User: The target is UPF0235 protein RL4503 from Rhizobium johnstonii. Its site mixes exposed hydrophobic side chains with acids and bases across strands and loops. How can an antibody Fv cover that surface without stranding a charge?

Target: MSSPWSLFDDHLRLAVRLTPNGGRDALDGIEADGEGEAFLKARVTAVPEKGKANKALMLLIAKSLRIPKSSVSLVSGETARKKILRIDGDPEDLVKKLEIFLG

Starting Fv: VH: EVQLVQSGAEVKKPGESLKISCKGSGYTPRIKIIGWVRQMPGKGLEWMGIIYMESGETRYSPSFQGQVTISADKSITTAYLQWSSLKASDTAMYYCARIHANFGVLIFDLWGQGTLVTVSS VL: DIVMTQTPLSSPVTLGQPASISCRSSQSLLNDYGLQSLSWLQQRPGQPPRLLIYEAKYRHSGVPDRFSGSGAGTDFTLKISRVEAEDVGVYYCMQSYQGRPTFGGGTKVEIK

The two are predicted to dock like this:
């Protein structure tokens, strides 16, 4: 299973499958789609309207990694459940944080 | 600073073998995929193939399948391009590039200086 | 294979004036992740290629902001807002859709 992240020199990109209007805000681990592409599962309580779920997702990621919320932005998938996020910072450090958090 | 340093220019005769190299220097853990690109004199760029450094897996352009061999030594972060029997039509500049695979997009974001191969009788 | 068609073949420009280079692909370069699989490269005389723009619009590190990319699907544009002497060279678009790169034929930018 491939990694759900891609490392750039000064940031990391993260593939996420978002479930809006869920029971609580949570990161639910790494899964693969039917073609073997890895993504991080996430749930947020926010509804999928007017970017609310996207904003909640970015905040959840920032809180989980203990990084500034301004470090997290959306690259693609504004209206799709499959999203690519950009996370600014040292990419090796960010991978370590993700690995610790996901277990 | 990360760099790709290629082996020096080669002057060869038809039928001779050749192996040229592309070595990563600096912060090399980010050098995970190397691609090879040919530029014939006065012509544009042609993708030849790629190698995944960790596994040694290769993927060739159909035009170069069976014509060259791409290999690597991951312990020294070096990729190789190899001919068993050179032809005059192999005269070209050969570039290596680091490829950043980003969710299905291949980004050739770091290039070697090139190796000029001249094949003449 | 995806055919990449660049226009113009040659773009003579006056220093300080804009240049615009077009690239058209034979099929859409938008992948399943919503990313445009299109890069722009610069090759100065006697030098290796250099990445300018990736995913149609993102400037690579160290590339001056006078370079910008736009477009989607099958139509892409590289713009140089004010051409400088160091911008002389050949510019290539390159697609990498489904991991099978092909290059445009190149556009020579030169000072007139």
């Amino acid at each position: 299973m491939s990694s759900p992240w891609s490392l750039f020199d000064d940031h990391l990109r993260l593939a996420v499958r978002l479930t809006p209007n869920g029971g609580r805000d949570a990161l639910d681990g790494i899964e693969a789609d039917g073609e073997g592409e890895a993504f991080l599962k996430a749930r947020v309580t926010a509804v999928p309207e007017k970017g609310k779920a996207n904003k909640a997702l970015m905040l959840l990621i920032a809180k989980s990694l203990r990084i500034p919320k301004s470090s997290v932005s959306l690259v693609s998938g504004e209206t799709a459940r499959k999203k690519i996020l950009r996370i600014d910072g040292d990419p090796e450090d960010l991978v370590k944080k993700l690995e610790i958090f996901l277990g | 600073e990360v760099q790709l340093v290629q082996s020096g220019a080669e002057v060869k005769k038809p039928g001779e073998s050749l192996k040229i190299s592309c070595k990563g220097s600096g912060y090399t853990p980010r050098i995970k995929i190397i691609g090879w690109v040919r530029q014939m004199p006065g012509k544009g760029l042609e993708w030849m193939g790629i190698i995944y450094m960790e596994s040694g897996e290769t993927r060739y352009s159909p035009s170069f399948q069976g014509q060259v061999t791409i290999s690597a030594d991951k312990s020294i972060t070096t990729a190789y391009l190899q001919w068993s029997s050179l032809k005059a039509s192999d005269t070209a500049m050969y570039y290596c590039a680091r490829i950043h695979a980003n969710f299905g997009v291949l980004i050739f974001d770091l290039w070697g200086q090139g190796t000029l191969v001249t094949v003449s009788s | 294979d995806i055919v990449m068609t660049q226009t113009p073949l040659s773009s003579p420009v006056t220093l300080g004036q804009p240049a615009s280079i077009s690239c058209r692909s034979s099929q859409s370069l938008l992948n399943d992740y919503g990313l445009q699989s299109l890069s722009w490269l610069q090759q100065r005389p006697g030098q290796p290629p250099r990445l300018l723009i990736y995913e149609a619009k993102y400037r690579h590190s160290g590339v001056p902001d006078r370079f910008s990319g736009s477009g989607a699907g099958t139509d892409f544009t590289l713009k140089i807002s004010r051409v400088e002497a160091e911008d002389v060279g050949v510019y290539y678009c390159m697609q990498s859709y489904q991991g099978r790169p092909t290059f445009g034929g190149g556009t020579k930018v030169e000072i007139k």

Expert: Comparing variants offers clues, though every structure and outcome here is computed, not measured. Numbering runs sequentially along each chain. Binder residues carry VH or VL, and unprefixed residues are the target's.

User: VL Asp32 sits near the like-charged Glu35. Does VL p.Asp32His make a better or worse binder?

Expert: Neither; it is predicted to stay comparable, so the start stands. Histidine only grazes Glu35 and Glu37, suggesting that removing the repulsion alone achieves little.

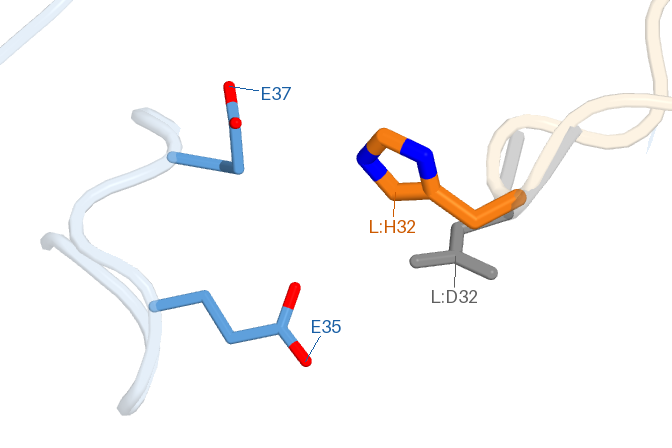
VL p.Asp32His near Glu35 and Glu37, with the old side chain gray, the new orange and target residues blue. Each close-up shows one of several predicted models, with close polar atoms joined by dashes; the discussion ignores those that don't recur across predictions.

User: VH Asn102 hydrogen-bonds to Ser6 and rests against Phe8. Evaluate VH p.Asn102Leu.

Expert: It probably underperforms the start. The pose shifts, and leucine meets Trp5, Arg13 and Ile84 instead. Its side chain cannot hydrogen-bond to Ser6, which may let CDR-H3 slip.

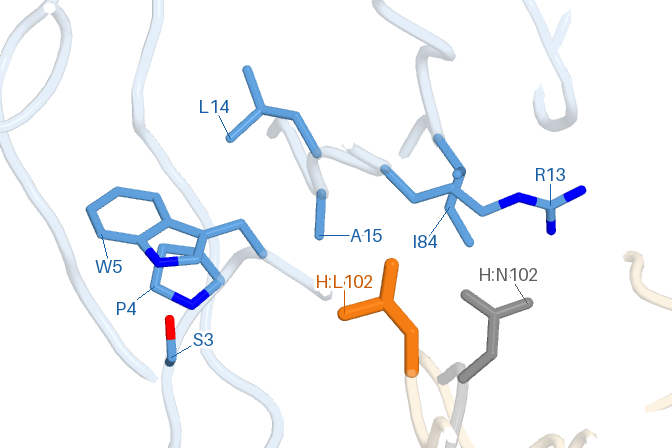
VH p.Asn102Leu with Trp5, Arg13 and Ile84.

User: VH His100 bonds to Ser6 and the Leu7 backbone and touches Phe8, while VH Phe103 covers Pro4, Trp5, Ser6, Arg13, Ala15 and Ile84. How would VH p.His100Trp/p.Asn102Lys/p.Phe103Thr fare?

Expert: Likely far worse than the start, and no reliable pose emerges. Losing the broad aromatic contact is a plausible cause, but this trial cannot separate the replacements.

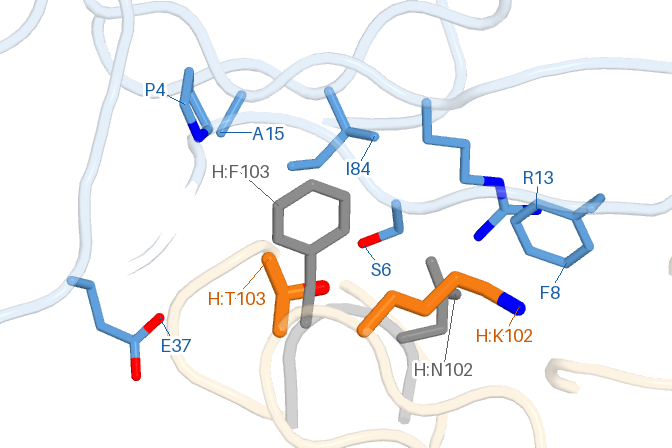
VH p.Asn102Lys/p.Phe103Thr with Ser6, Phe8, Arg13 and Ile84.

User: VL Glu55 forms a salt bridge with Arg13, and VL Asp32 still faces Glu35. Would VL p.Asp32Arg/p.Glu55Asp hold the target more firmly?

Expert: Yes, slightly more firmly in the prediction, making this the best design so far. VL Arg32 pairs with Asp33 and touches Glu35, though it approaches the positive Lys82. VL Asp55 keeps the Arg13 bridge. Charge reversal beside the acids may help, but neither replacement is tested alone.

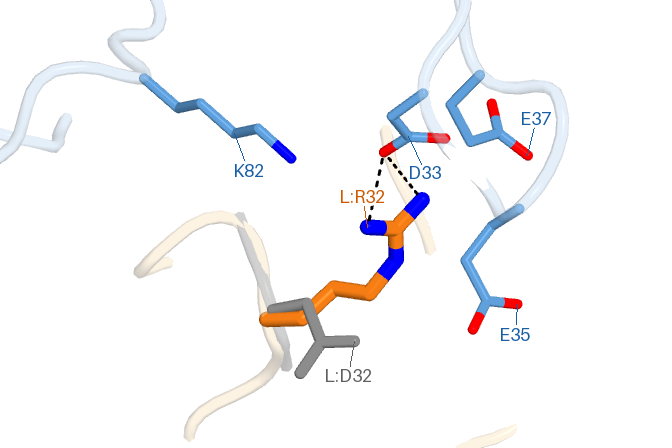
VL p.Asp32Arg among Asp33, Glu35, Glu37 and Lys82.

User: VL Asp55 now pairs with Arg13. Any binding penalty from VL p.Asp55Gln?

Expert: Yes, a large predicted penalty, with no dependable pose. Glutamine can hydrogen-bond but is neutral, so Arg13 apparently needs a countercharge here.

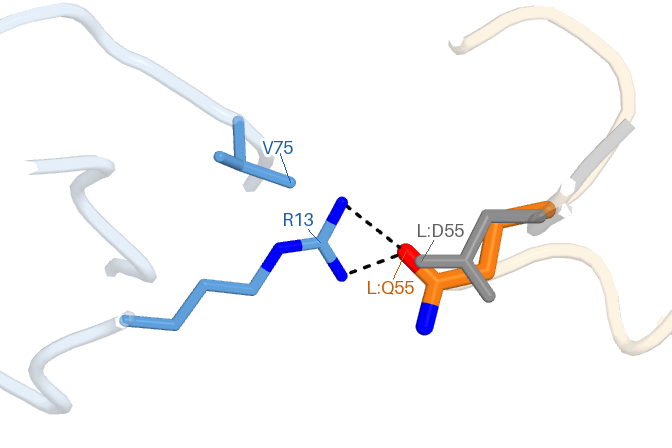
VL p.Asp55Gln with Arg13 and Val75.

User: VL Tyr33, in CDR-L1, bonds to Glu37 and leans on it and Ile84. Is the binder better or worse with VL p.Tyr33Asn?

Expert: Better, as predicted, and the replacement carries forward. Asparagine keeps the Glu37 bond and a backbone bond to Ser76, while VL Arg32 gains a bridge to Glu37. The smaller side chain may make room for that pairing.

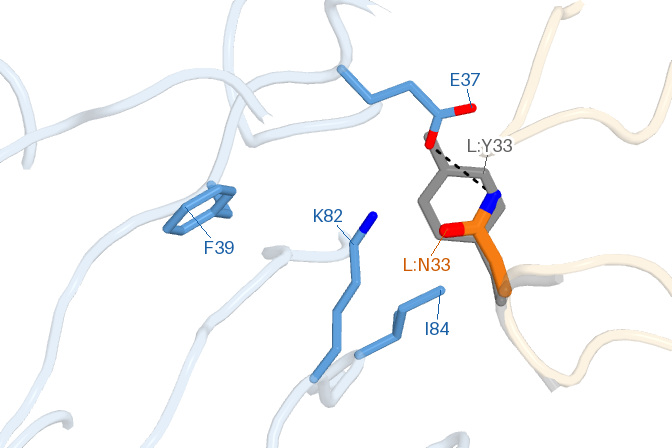
VL p.Tyr33Asn with Glu37, Lys82 and Ile84.

User: VH Asn102 contacts Ser6, Phe8 and Arg13, VL Gly34 brushes Ser76, and VL Tyr58 lies against Val75. Evaluate VH p.Asn102Thr with VL p.Gly34Ser/p.Tyr58Phe.

Expert: It probably outperforms the best design so far, and all three stay. Threonine keeps the Ser6 bond and Phe8 contact, serine skims Ser76 and Gly77, and phenylalanine remains on Val75. VH Tyr27 also bonds to Glu92 again. These modest changes single out no cause.

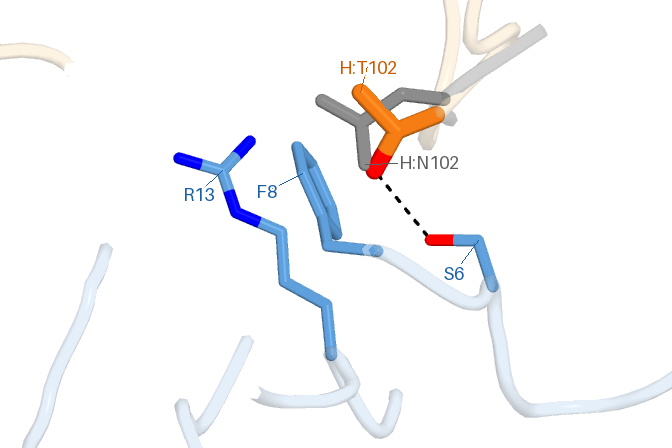
VH p.Asn102Thr with Ser6, Phe8 and Arg13.

User: VL Leu35 rests on Ser76. Were the binder to carry VL p.Leu35Asp, how would it fare?

Expert: Likely far worse than the best design so far. Aspartate hydrogen-bonds to Ser76, but the binder shifts and VH Thr102 loses its Ser6 bond. The new bond may not repay the cost of stripping water from a carboxylate.

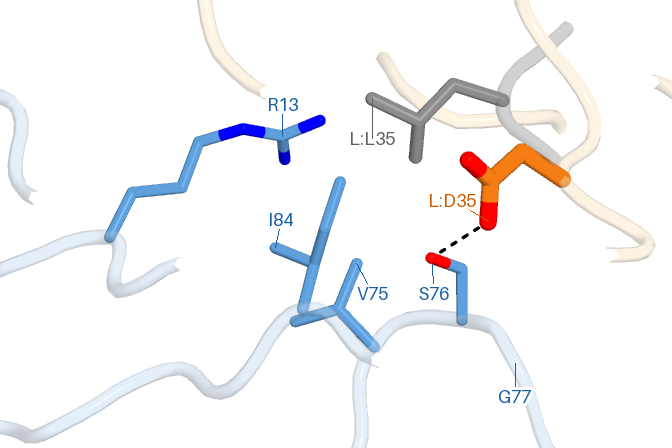
VL p.Leu35Asp with Val75, Ser76 and Gly77.

User: VL Asn33 now bonds to Glu37 and Lys82, VL Ser34 skims Ser76, and VL Arg100 has no stable target partner. Would VL p.Asn33Tyr/p.Ser34Gly/p.Arg100Thr grip more firmly?

Expert: No, the modelled grip is about the same, so none is kept. Tyrosine meets Glu37 and Ile84, glycine grazes Ser76, and threonine finds no partner. VL Arg32 loses its Glu37 bridge, and the contacts do not explain why that is tolerated here.

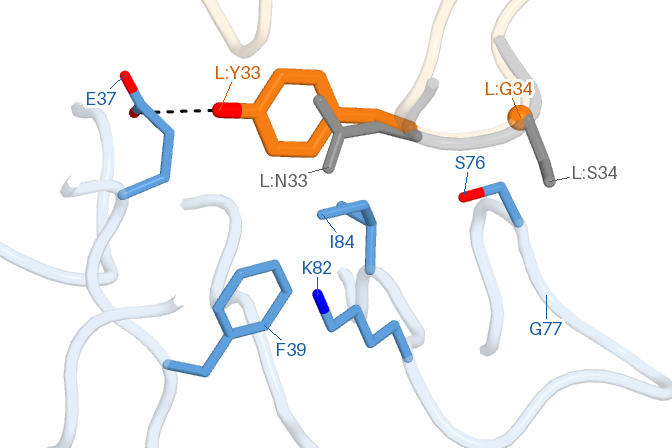
VL p.Asn33Tyr/p.Ser34Gly with Glu37, Ser76 and Ile84.

User: VH Tyr27, in CDR-H1, bonds to Glu92 on a target helix. Any penalty from VH p.Tyr27Ser?

Expert: None is predicted, and no bonus either, so tyrosine stays. Serine makes no lasting contact, which suggests that this bond is dispensable.

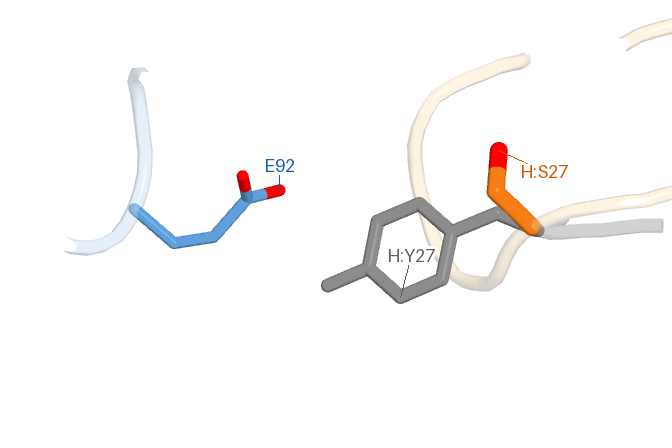
VH p.Tyr27Ser with Glu92.

User: VH Arg98 pairs with Asp9, and VH Tyr27 still meets Glu92. Does VH p.Tyr27Lys/p.Arg98Lys make a better or worse binder?

Expert: A worse one, by prediction. VH Lys27 bridges to Glu92, but VH Lys98 loses Asp9. Arginine's longer reach may matter at that acidic loop, although the two effects are not separated.

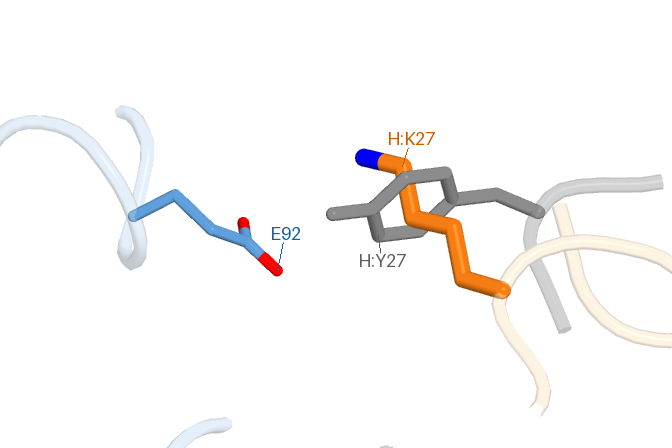
VH p.Tyr27Lys with Glu92.

User: VH His100 contacts Leu7 and Phe8, VL Asn33 bonds to Glu37 and Lys82, and VL Asp55 pairs with Arg13. Evaluate VH p.His100Leu with VL p.Asn33Tyr/p.Asp55Glu.

Expert: It probably matches the best design so far, which stands. Leucine keeps Phe8, tyrosine meets Glu37 and Phe39, and glutamate holds Arg13, while VL Arg32 loses Glu37. Gains and losses could be cancelling.

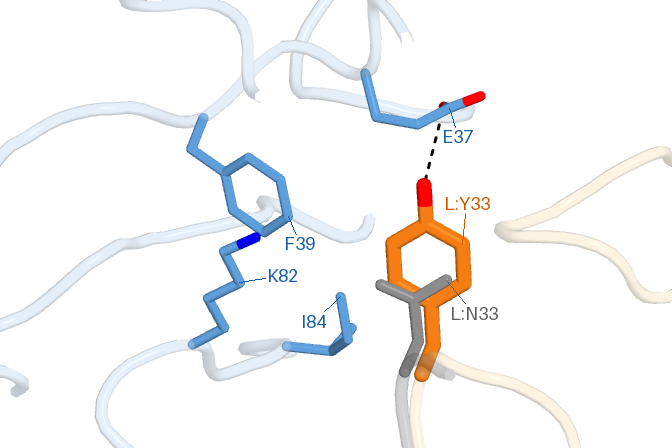
VL p.Asn33Tyr with Glu37, Phe39 and Lys82.

User: VH Thr102 contacts Ser6 and Phe8, and VL Asn33 links Glu37 and Lys82. How would VH p.Thr102Ser with VL p.Asn33Asp fare?

Expert: Likely slightly worse. Serine bonds to Ser6 and Arg13. Aspartate bridges to Lys82, but both it and VL Arg32 lose Glu37. A neutral amide may better suit a position between opposite charges.

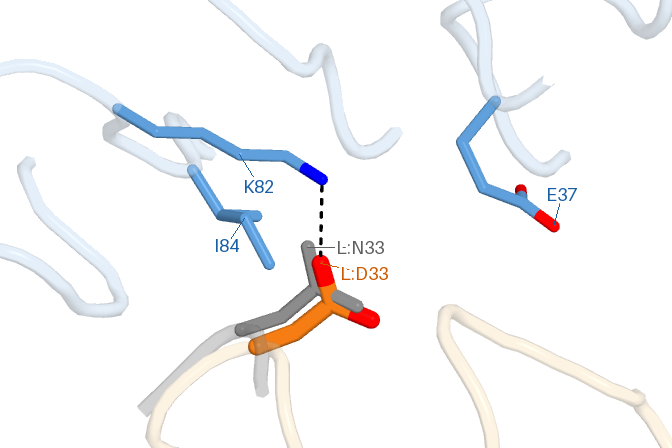
VL p.Asn33Asp with Glu37, Lys82 and Ile84.

User: VH His100 bonds to the Leu7 backbone and touches Phe8. Would VH p.His100Leu alone hold on more firmly?

Expert: Yes, a firmer hold is predicted, and this becomes the best design so far. Leucine gives up the backbone bond but stays on Phe8. VL Tyr54 joins it there, and VH Thr102 gains a bond to Arg13. Nonpolar cover for the ring may be worth more than the lost bond.

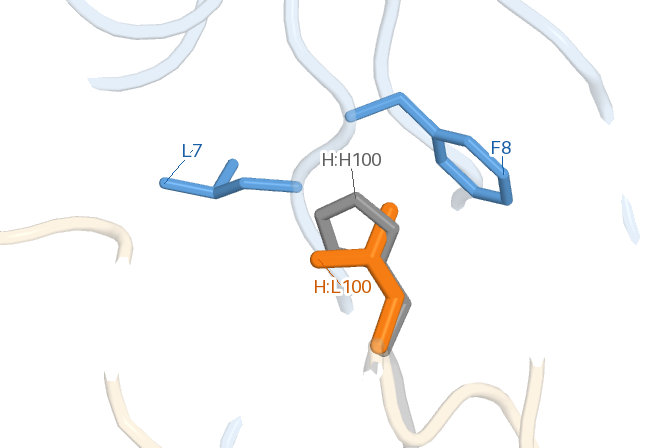
VH p.His100Leu with Leu7 and Phe8.

User: VH Tyr27 meets Glu92, VH Leu100 covers Phe8, and VH Thr102 bonds to Ser6 and Arg13. Any penalty from VH p.Tyr27Asp/p.Leu100Lys/p.Thr102Asp?

Expert: Yes, a large computed penalty. VH Asp102 bridges to Arg13 and VH Lys100 bonds to the Leu7 backbone, but VH Asp27 faces the like-charged Glu92, and VH Arg30 and VH Arg98 lose Asp9. Repulsion, lost bridges and charges against Phe8 could all contribute.

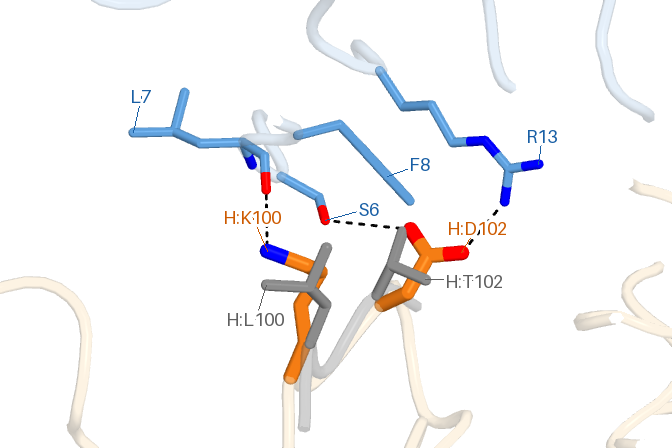
VH p.Leu100Lys/p.Thr102Asp with Ser6, Leu7, Phe8 and Arg13.

User: VL Asp55 still pairs with Arg13. Is VL p.Asp55Trp better or worse?

Expert: Far worse in the prediction, and the binder's placement becomes uncertain. Bulk may add trouble, but as with glutamine, the missing negative charge is the likely cause.

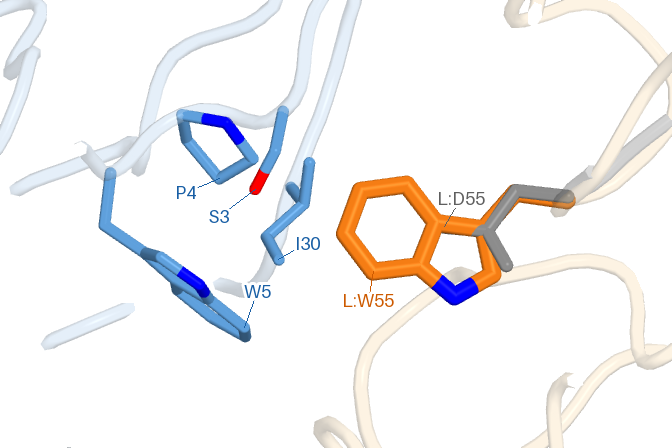
VL p.Asp55Trp with Ser3, Pro4, Trp5 and Ile30, the old binder laid onto the new pose.

User: VH Thr102 bonds to Ser6 and Arg13, and VL Arg32 pairs with Asp33 and Glu37. Evaluate VH p.Thr102Ser with VL p.Arg32Lys.

Expert: It probably matches the best design so far and is not kept. Serine preserves both bonds, and lysine pairs with Glu35 and Glu37. The hydroxyl and positive charge seem to matter more than exact shape.

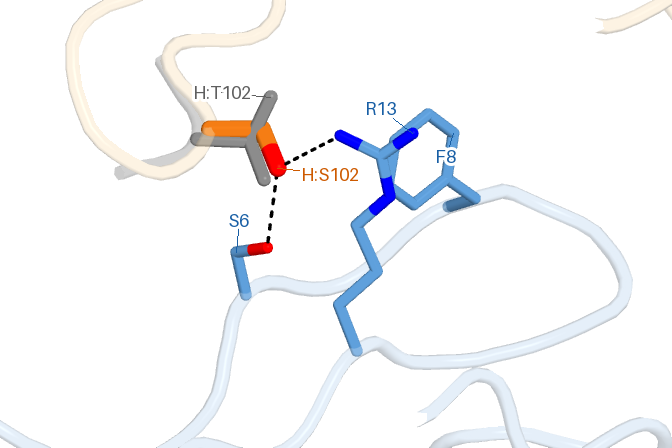
VH p.Thr102Ser with Ser6, Phe8 and Arg13.

User: Which design ranks highest overall?

Expert: The one carrying VH p.His100Leu/p.Asn102Thr and VL p.Asp32Arg/p.Tyr33Asn/p.Gly34Ser/p.Glu55Asp/p.Tyr58Phe. It is predicted to be far better than the start, with a confidently modelled interface.

Its sequence: VH: EVQLVQSGAEVKKPGESLKISCKGSGYTPRIKIIGWVRQMPGKGLEWMGIIYMESGETRYSPSFQGQVTISADKSITTAYLQWSSLKASDTAMYYCARILATFGVLIFDLWGQGTLVTVSS VL: DIVMTQTPLSSPVTLGQPASISCRSSQSLLNRNSLQSLSWLQQRPGQPPRLLIYDAKFRHSGVPDRFSGSGAGTDFTLKISRVEAEDVGVYYCMQSYQGRPTFGGGTKVEIK

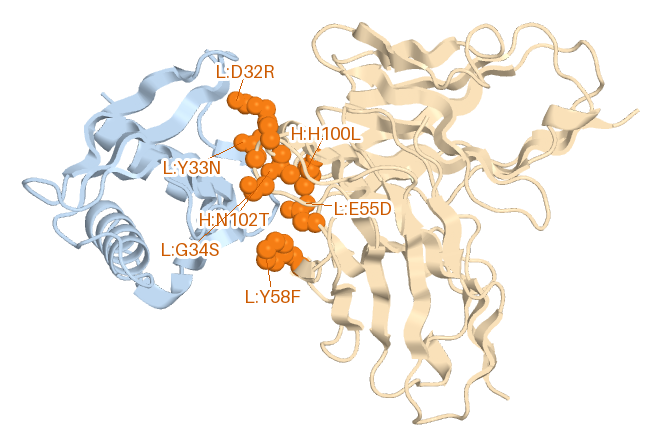
The final complex, target pale blue and binder pale orange, with side chains that differ from the start as orange spheres.

User: What does this target want from a binder?

Expert: Most clearly, the predictions favor an acid at VL 55 opposite Arg13. In CDR-H3, they favor leucine at VH 100 against Phe8 and a small hydroxyl side chain at VH 102 for Ser6. VH Phe103 across the strands and VH Arg98 at Asp9 look worth keeping, though neither is varied alone. In CDR-L1, they lean toward a positive VL 32 facing the acids and a neutral amide at VL 33.

They disfavor a neutral VL 55, aspartate at VL 35, leucine at VH 102 and, less certainly, new charges beside Phe8.